# Substitutions in a minibinder against RsfS

The target is ribosomal silencing factor RsfS from Bacillota.

Target sequence: MTLKEVIIAAIEEKKGANLTVCDFENQGYIVDAYLIADAPSIRQVAAIVDQIEESVKKAGYTIYRIEGGKESRWILVDCGDVVAHIFQTEERSVYQLERLWADACKQK

Starting binder sequence: NEEVDRLERLLEKIANEDPDFREPIRPVLYLMKMYRAVEEGLEDEIDEERVRILLATIRRMAEKIIKKYEKRRQ

Predicted starting complex, target first:
């Protein structure tokens, strides 16, 4: 499985909502994708991130950085060519990251 | 924030030198504007974590763009 597929599966395993894939292949290979999802509680946000970390490592990929923690409403998981942004639902609406890249993003 | 200002100048220079980087850079510049607006209004403890994570996100996105640009020029 590709890194993107591993992370998508992890988000879905923990019932992440409104999963959006932002693919930048046509924009000079900065990253392969940004993945954006939300969950109704901080607890579920943390559970999704824990699953991502476990699944990425098990698949033989590297976690480069996790920004945010157990009490965060927004956690960034940098897996190299794919970066995941996991939000508590209301926090997601504050930033609306996917609108910044509207042409590159497709909601799953 | 001196780091955000430095990163913004670097990204703007990159966008001027290589048009292929204009689209990837535009969202980062927008987030920098958002960061400054939030930072200027920050007097609430709830906003402190948002500012920190927003800054970390900006930094990571900018660093990836800069590294990609530098590799392309080698």
């Amino acid at each position: 499985m590709t890194l993107k597929e591993v992370i998508i599966a992890a988000i879905e395993e923990k019932k992440g909502a409104n999963l959006t894939v932002c693919d930048f292949e046509n924009q000079g290979y900065i990253v392969d994708a940004y993945l954006i999802a939300d969950a109704p509680s901080i607890r579920q946000v943390a559970a999704i991130v824990d699953q991502i970390e476990e699944s990425v490592k098990k698949a033989g990929y590297t976690i480069y950085r996790i920004e945010g923690g157990k009490e965060s409403r927004w956690i960034l998981v940098d897996c190299g060519d794919v970066v995941a942004h996991i939000f508590q639902t209301e926090e997601r609406s504050v930033y609306q990251l996917e609108r910044l890249w509207a042409d590159a993003c497709k909601q799953k | 924030n001196e780091e955000v200002d430095r990163l913004e100048r670097l990204l703007e220079k990159i966008a001027n030198e290589d048009p292929d980087f204009r689209e990837p850079i535009r969202p980062v510049l927008y987030l920098m504007k958002m960061y400054r607006a939030v930072e200027e209004g920050l007097e609430d403890e709830i906003d402190e974590e948002r500012v920190r994570i927003l800054l970390a996100t900006i930094r990571r996105m900018a660093e990836k763009i800069i590294k990609k640009y530098e590799k392309r020029r080698q």

All structures and binding effects here are computed, and only experiments could confirm them.

## Phenylalanine in place of Leu31 and Arg60

What happens with phenylalanine in place of both Leu31, which touches target Leu97 from binder helix 2, and Arg60, which forms a salt bridge with target Asp78 from helix 3?

Predicted binding is reduced, so the starting sequence remains the working design. Phe31 reaches target Leu97 and Leu100, while Phe60 meets target Arg65, Leu76, Asp78 and Val83. One of the rings may fit poorly, but their effects cannot be separated.

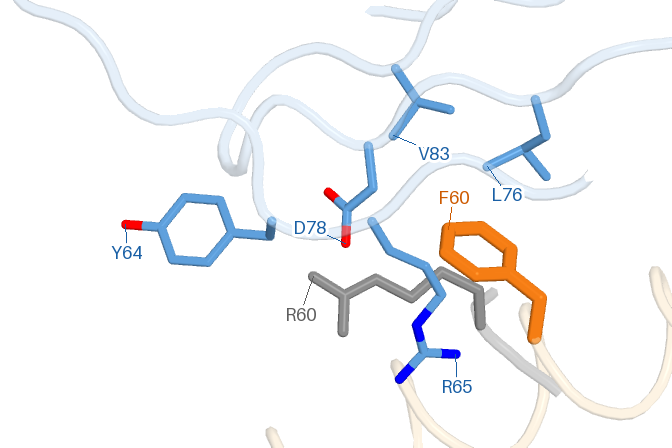
Phenylalanine in place of Arg60 near target Arg65, Leu76, Asp78 and Val83, with the old side chain gray, the new one orange and target residues blue. These views use one predicted model apiece and draw its polar contacts as dashes; the description keeps to bonds found in a majority of the models.

## Tyrosine in place of Ile65

Ile65, in binder helix 3, grazes target Ile30. How does tyrosine fare there?

Predicted affinity decreases sharply, and isoleucine stays. The complex cannot be modelled reliably, so there are no contacts to explain the drop.

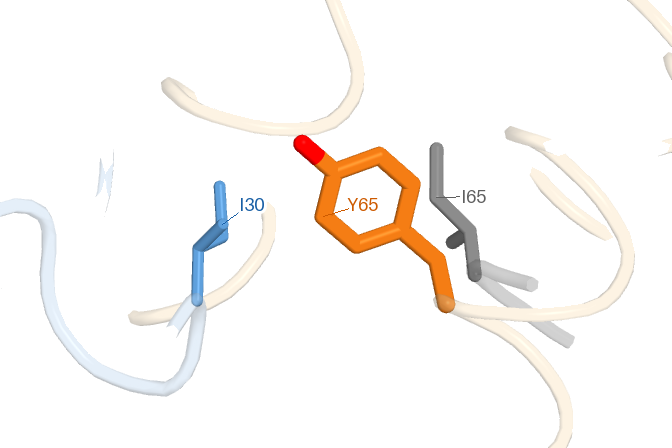
Tyrosine in place of Ile65, beside target Ile30.

## Asparagine in place of Arg52

What does asparagine do in place of Arg52, a binder helix 3 residue with no lasting target contact?

Predicted binding is essentially unchanged, and the substitution is not kept. Asn52 only brushes target Glu67, suggesting a peripheral position.

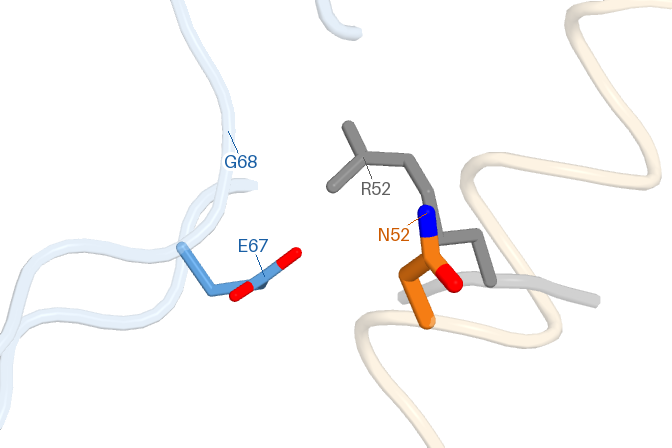
Asparagine in place of Arg52, near target Glu67 and Gly68.

## Valine in place of Ile25

Ile25, in binder helix 2, has no consistent partner on the target. What follows from shortening it to valine?

The designs come out about level in the prediction, and isoleucine remains. Valine also makes no stable target contact, probably the reason the lost carbon matters little.

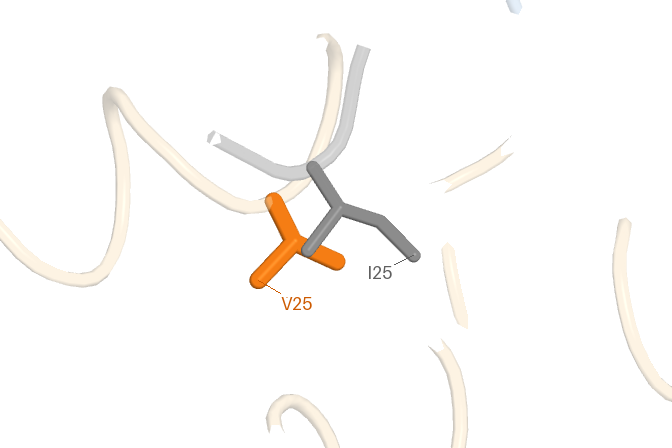
Valine in place of Ile25, with no target residue near enough to show.

## Phenylalanine in place of Tyr30, valine in place of Ile65

Binder Tyr30, in helix 2, rests on target Leu100, and binder Ile65 skims target Ile30. What if they become phenylalanine and valine, respectively?

Predicted affinity holds about steady, and neither is carried forward. Both new side chains lie against the same leucine and isoleucine as before, which suggests these nonpolar contacts tolerate modest trimming.

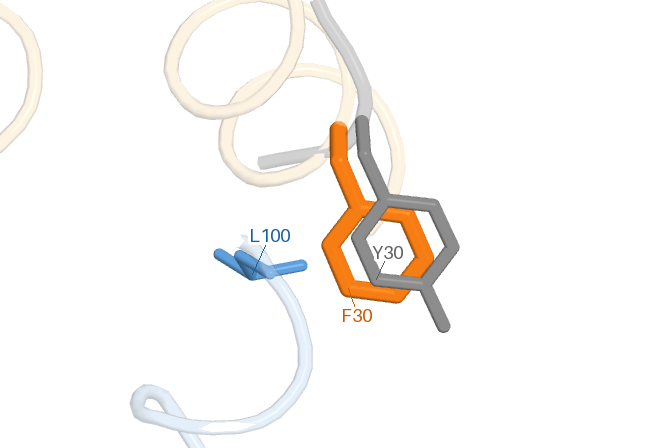
Phenylalanine in place of Tyr30, beside target Leu100.

## Tryptophan in place of Met61

From binder helix 3, Met61 lightly touches target Tyr34 and Trp101. How does tryptophan compare?

It comes out behind in the prediction, so methionine stays. Trp61 presses against target Val31, Tyr34 and Trp101. These fuller contacts do not explain the loss, though the rigid ring may be harder to accommodate than flexible methionine.

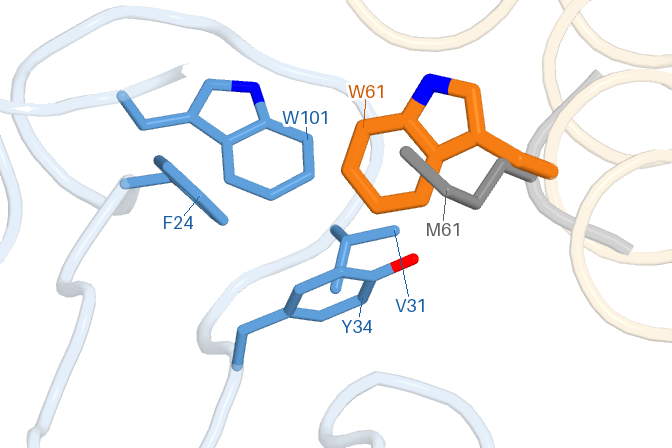
Tryptophan in place of Met61, among target Phe24, Val31, Tyr34 and Trp101.

## Tyrosine in place of Arg50

What is the effect of tyrosine in place of Arg50, which extends from binder helix 3 into a salt bridge with target Glu91?

Predicted binding is greatly reduced, and arginine is retained. No dependable bound structure emerges. A neutral ring cannot supply the charge that complements the glutamate, which may contribute.

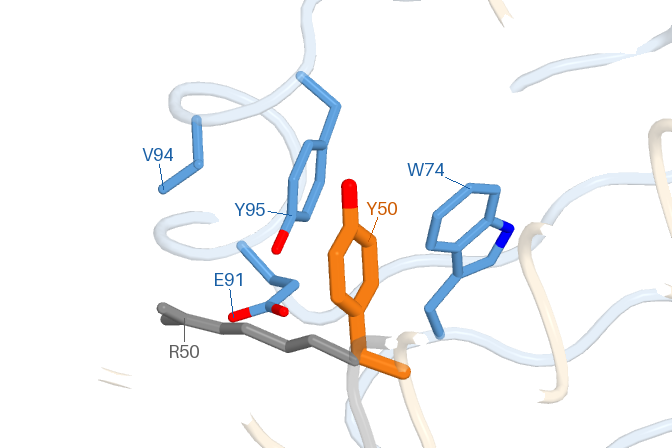
Tyrosine in place of Arg50, near target Trp74, Glu91, Val94 and Tyr95.

## Tyrosine in place of Glu49

Glu49, in binder helix 3, lies against target Ser72 and hydrogen bonds to it. What changes with tyrosine?

Predicted affinity decreases, leaving the working design as it is. Tyr49 contacts target Gly68 instead, apparently a poor exchange for the hydrogen bond to this loop.

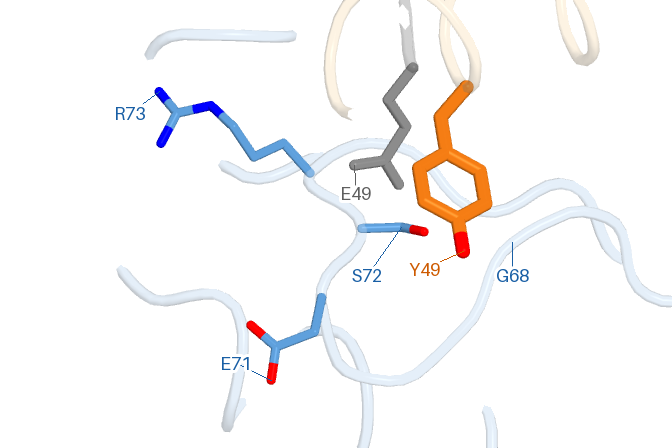
Tyrosine in place of Glu49, near target Gly68, Glu71, Ser72 and Arg73.

## Methionine in place of Ile53

How does the binder respond to methionine in place of Ile53, a helix 3 residue lying against target Trp74?

It comes out far ahead in the prediction and becomes the working design. Met53 keeps that contact and adds target Glu67, Ile75 and Leu76. The longer, unbranched side chain probably follows the surface of these strands more closely. Elsewhere, binder Glu49 gains a salt bridge and a backbone hydrogen bond with target Arg73, while binder Lys64 loses its polar links to target Asp78 and Gly80.

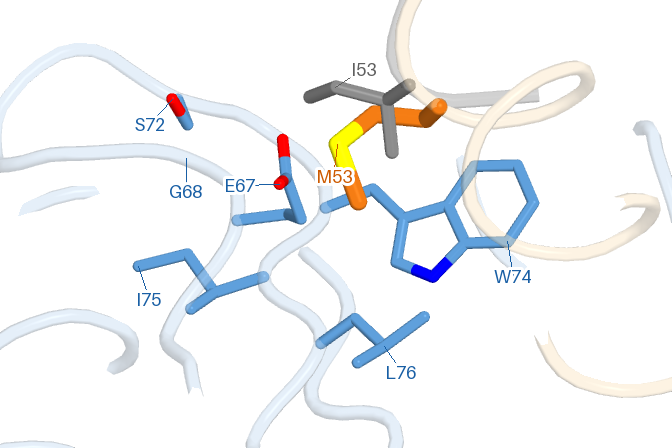
Methionine in place of Ile53, near target Glu67, Trp74, Ile75 and Leu76.

## Alanine in place of Arg50, glutamine in place of Arg52

Binder Arg50 now pairs with target Glu91 and touches target Val94 and Tyr95, though it lies near the positive charge of target Arg73. Binder Arg52 grazes target Glu67. What if they become alanine and glutamine, respectively?

Predicted binding is much reduced, and both are discarded. Ala50 scarcely reaches target Glu91 and Tyr95, and Gln52 has no regular partner. Losing Arg50 is the likelier cause, since position 52 tolerates asparagine, but this design does not isolate it.

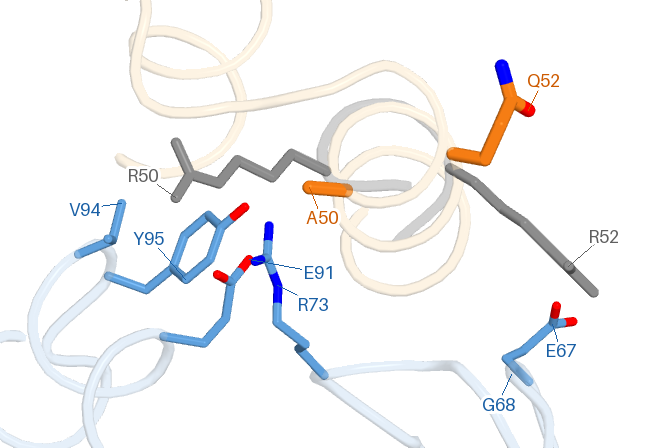
Alanine in place of Arg50 and glutamine in place of Arg52, near target Glu67, Arg73, Glu91 and Tyr95.

## Glutamine in place of Arg50

What about glutamine alone in place of Arg50, the binder's charged partner for target Glu91?

The design falls behind in the prediction and is set aside. Gln50 hydrogen bonds to target Glu91 and Tyr95 but lacks the salt bridge and the contact with target Val94. Neutral hydrogen bonds seem not to replace arginine's charge and reach.

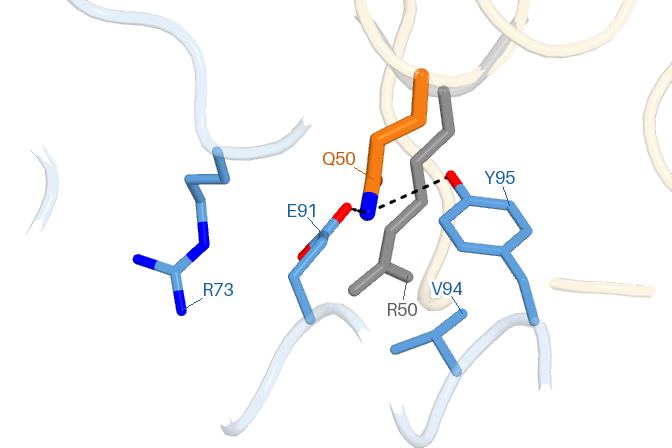
Glutamine in place of Arg50, near target Arg73, Glu91, Val94 and Tyr95.

## Tyrosine in place of Met53

Binder Met53 spans target Glu67, Trp74, Ile75 and Leu76. How does tyrosine do in that space?

Predicted affinity decreases steeply, so methionine stays. The binder's placement becomes uncertain. Perhaps a site that accepts isoleucine and methionine cannot fit a broad ring with a polar tip.

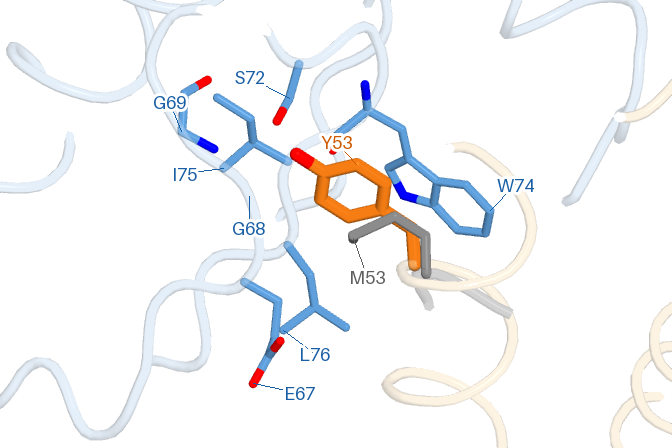
Tyrosine in place of Met53, overlaid on the earlier design's pose near target Glu67, Trp74, Ile75 and Leu76.

## Tyrosine in place of Arg50, alongside Met53

With Met53 in the binder, what comes of tyrosine in place of Arg50, which contacts target Glu91, Val94 and Tyr95?

This design comes out far behind in the prediction and is dropped. Once more there is no trustworthy model of the complex, consistent with arginine mattering in both backgrounds.

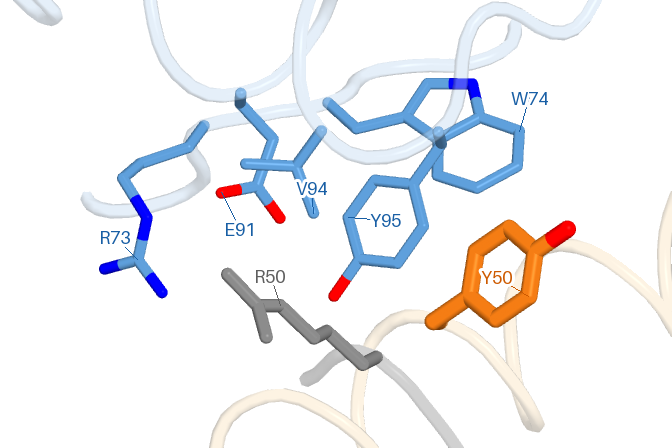
Tyrosine in place of Arg50, near target Arg73, Trp74, Glu91, Val94 and Tyr95.

## Lysine in place of Leu54

Leu54, in binder helix 3, sits against target Trp74 and Tyr95. What does lysine do there?

Predicted binding is severely reduced, and leucine remains. No bound arrangement is reliable, but burying a charge against these rings would plausibly cost favorable interactions with water.

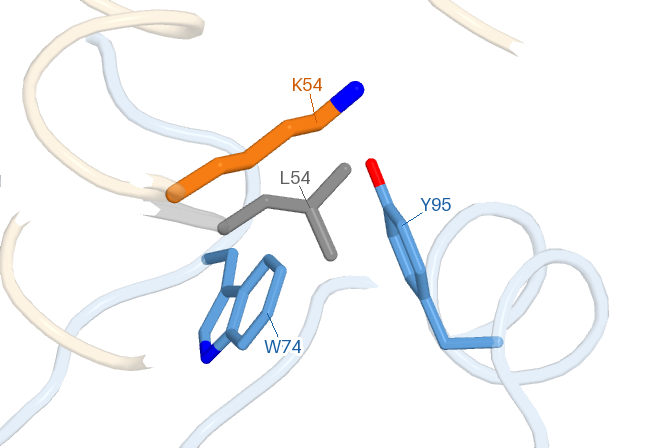
Lysine in place of Leu54, overlaid on the earlier design's pose beside target Trp74 and Tyr95.

## Valine in place of Arg60

Binder Arg60 now forms salt bridges with target Asp32 and Asp78 and hydrogen bonds to the backbone of target Gly80. What happens with valine?

Predicted affinity increases, and Val60 joins the working design. It nestles against target Arg65 and Leu76, while salt bridges form from binder Glu63 to target Arg65 and from binder Lys64 to target Asp78. A compact nonpolar residue may suit this spot while letting its neighbors pair the charges. The earlier phenylalanine may be too bulky, although it comes with a second substitution and a different background.

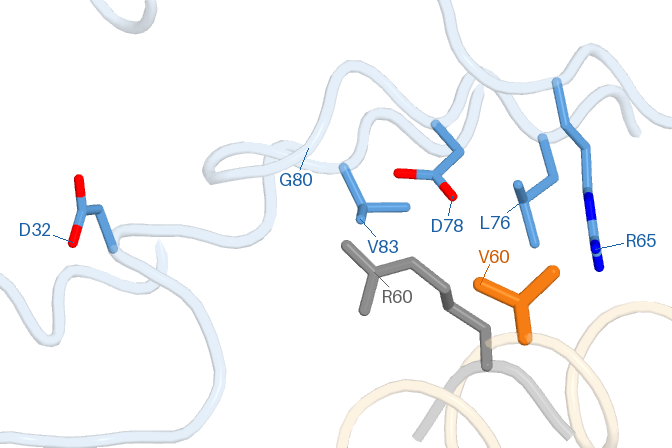
Valine in place of Arg60, near target Asp32, Arg65, Leu76 and Asp78.

## Glutamine in place of Ile65

How does glutamine compare with binder Ile65, which now rests against target Ile30?

It comes out far behind in the prediction and is not adopted. Gln65 only skims target Tyr29 and Ile30, and binder Phe21 loses its contact with the latter. A polar amide probably covers this hydrophobic loop poorly.

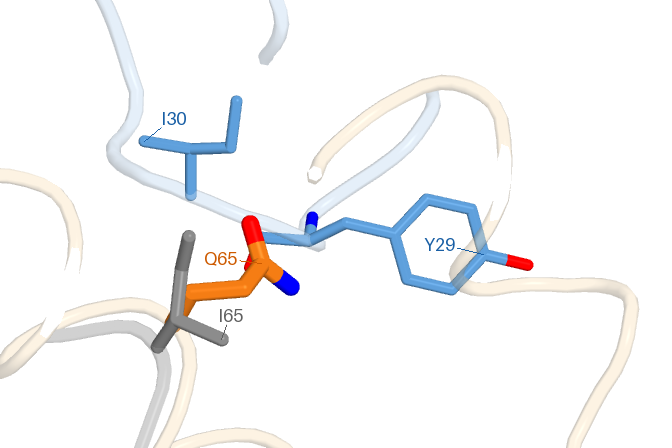
Glutamine in place of Ile65, beside target Tyr29 and Ile30.

## Glutamate in place of Tyr30, alanine in place of Ile46

Binder Tyr30 touches target Leu100, while Ile46, in binder helix 3, has no persistent target contact. What if they become glutamate and alanine, respectively?

Predicted binding is improved, and both enter the working design. Glu30 still touches target Leu100, and Ala46 finds no steady partner. Some contacts disappear, including that of binder Met34 with target Tyr95. The contacts do not account for the gain, and neither substitution can be credited alone.

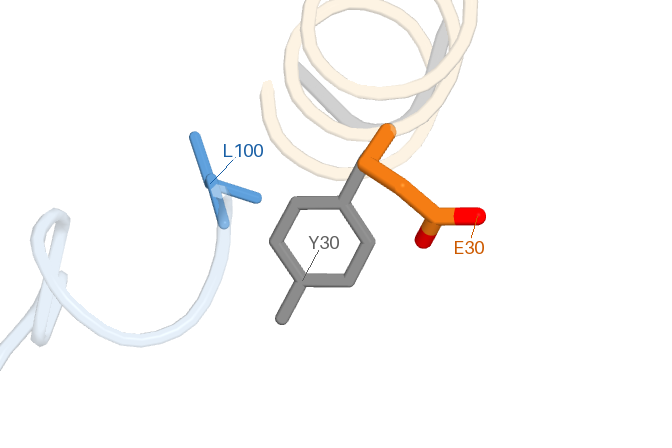
Glutamate in place of Tyr30, beside target Leu100.

## Tryptophan in place of Ile65

What results from tryptophan in place of binder Ile65, which lies against target Ile30?

Predicted affinity decreases, so isoleucine is kept. Trp65 covers target Tyr29 and Ile30, but binder Pro24 loses contact with that isoleucine, and binder Lys68 loses its hydrogen bond to the tyrosine's backbone. The large ring may displace its neighbors. Size cannot be the whole explanation, given the steeper earlier drop with tyrosine at this position.

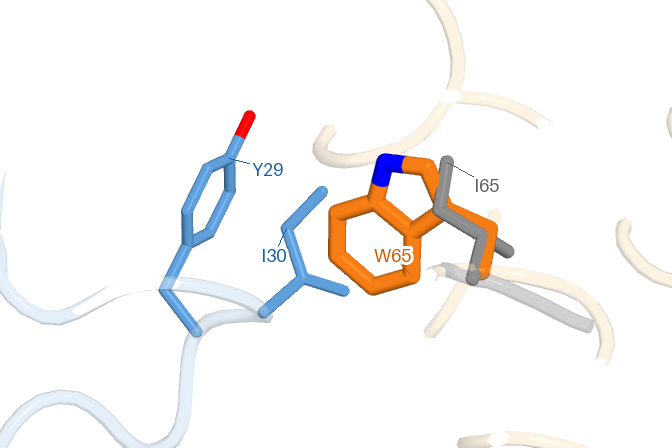
Tryptophan in place of Ile65, beside target Tyr29 and Ile30.

## Aspartate in place of Glu30

Binder Glu30 leans on target Leu100. How does the shorter aspartate fare?

Predicted binding is about the same, and glutamate stays. Asp30 keeps the contact, suggesting that exact side-chain length matters little here.

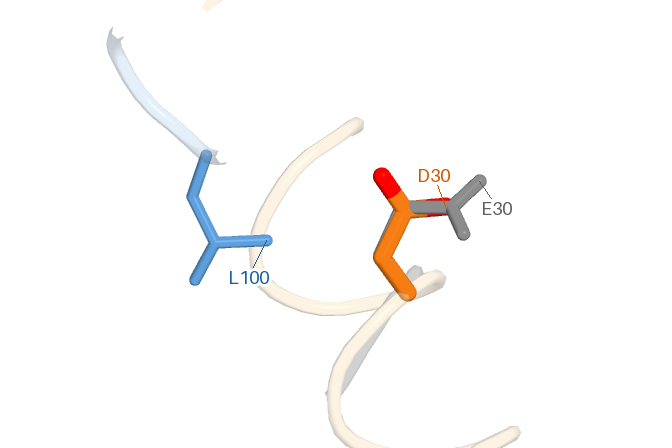
Aspartate in place of Glu30, beside target Leu100.

## Which design comes out best overall?

The best has glutamate in place of Tyr30, alanine in place of Ile46, methionine in place of Ile53 and valine in place of Arg60. It is far ahead of the start in the prediction, and its interface is modelled with confidence.

Final binder sequence: NEEVDRLERLLEKIANEDPDFREPIRPVLELMKMYRAVEEGLEDEADEERVRMLLATIRVMAEKIIKKYEKRRQ

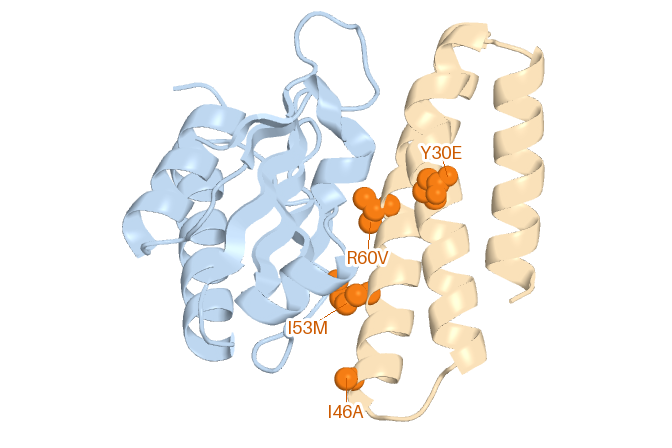
The final complex, with the target pale blue, the binder pale orange and side chains that differ from the start as orange spheres.

## What does RsfS want from a binder?

The predictions favor a nonpolar face on binder helix 3 laid across the target's strands. Flexible Met53, the largest gain, covers target Trp74 and its neighbors. Leu54 meets target Trp74 and Tyr95, and compact Val60 joins binder Thr57 against target Leu76.

Around that face, they favor matched polar partners, above all binder Arg50 for target Glu91. Binder Glu49 hydrogen bonds to the backbone of target Arg73. Binder Glu63 and Lys64 pair with target Arg65 and Asp78, although neither is tested by substitution.

At target Ile30, they favor a modest, branched hydrophobic residue at binder position 65: isoleucine, or possibly valine. Binder helix 2 covers target Leu100 and Trp101, with position 30 accepting aromatic or acidic side chains.

The predictions argue against aromatic rings at binder positions 49, 50, 53, 61 and 65, lysine at 54, glutamine at 65, and removing Arg50. Added contacts alone are a poor guide, since a larger side chain can touch more of the target and still lower predicted affinity.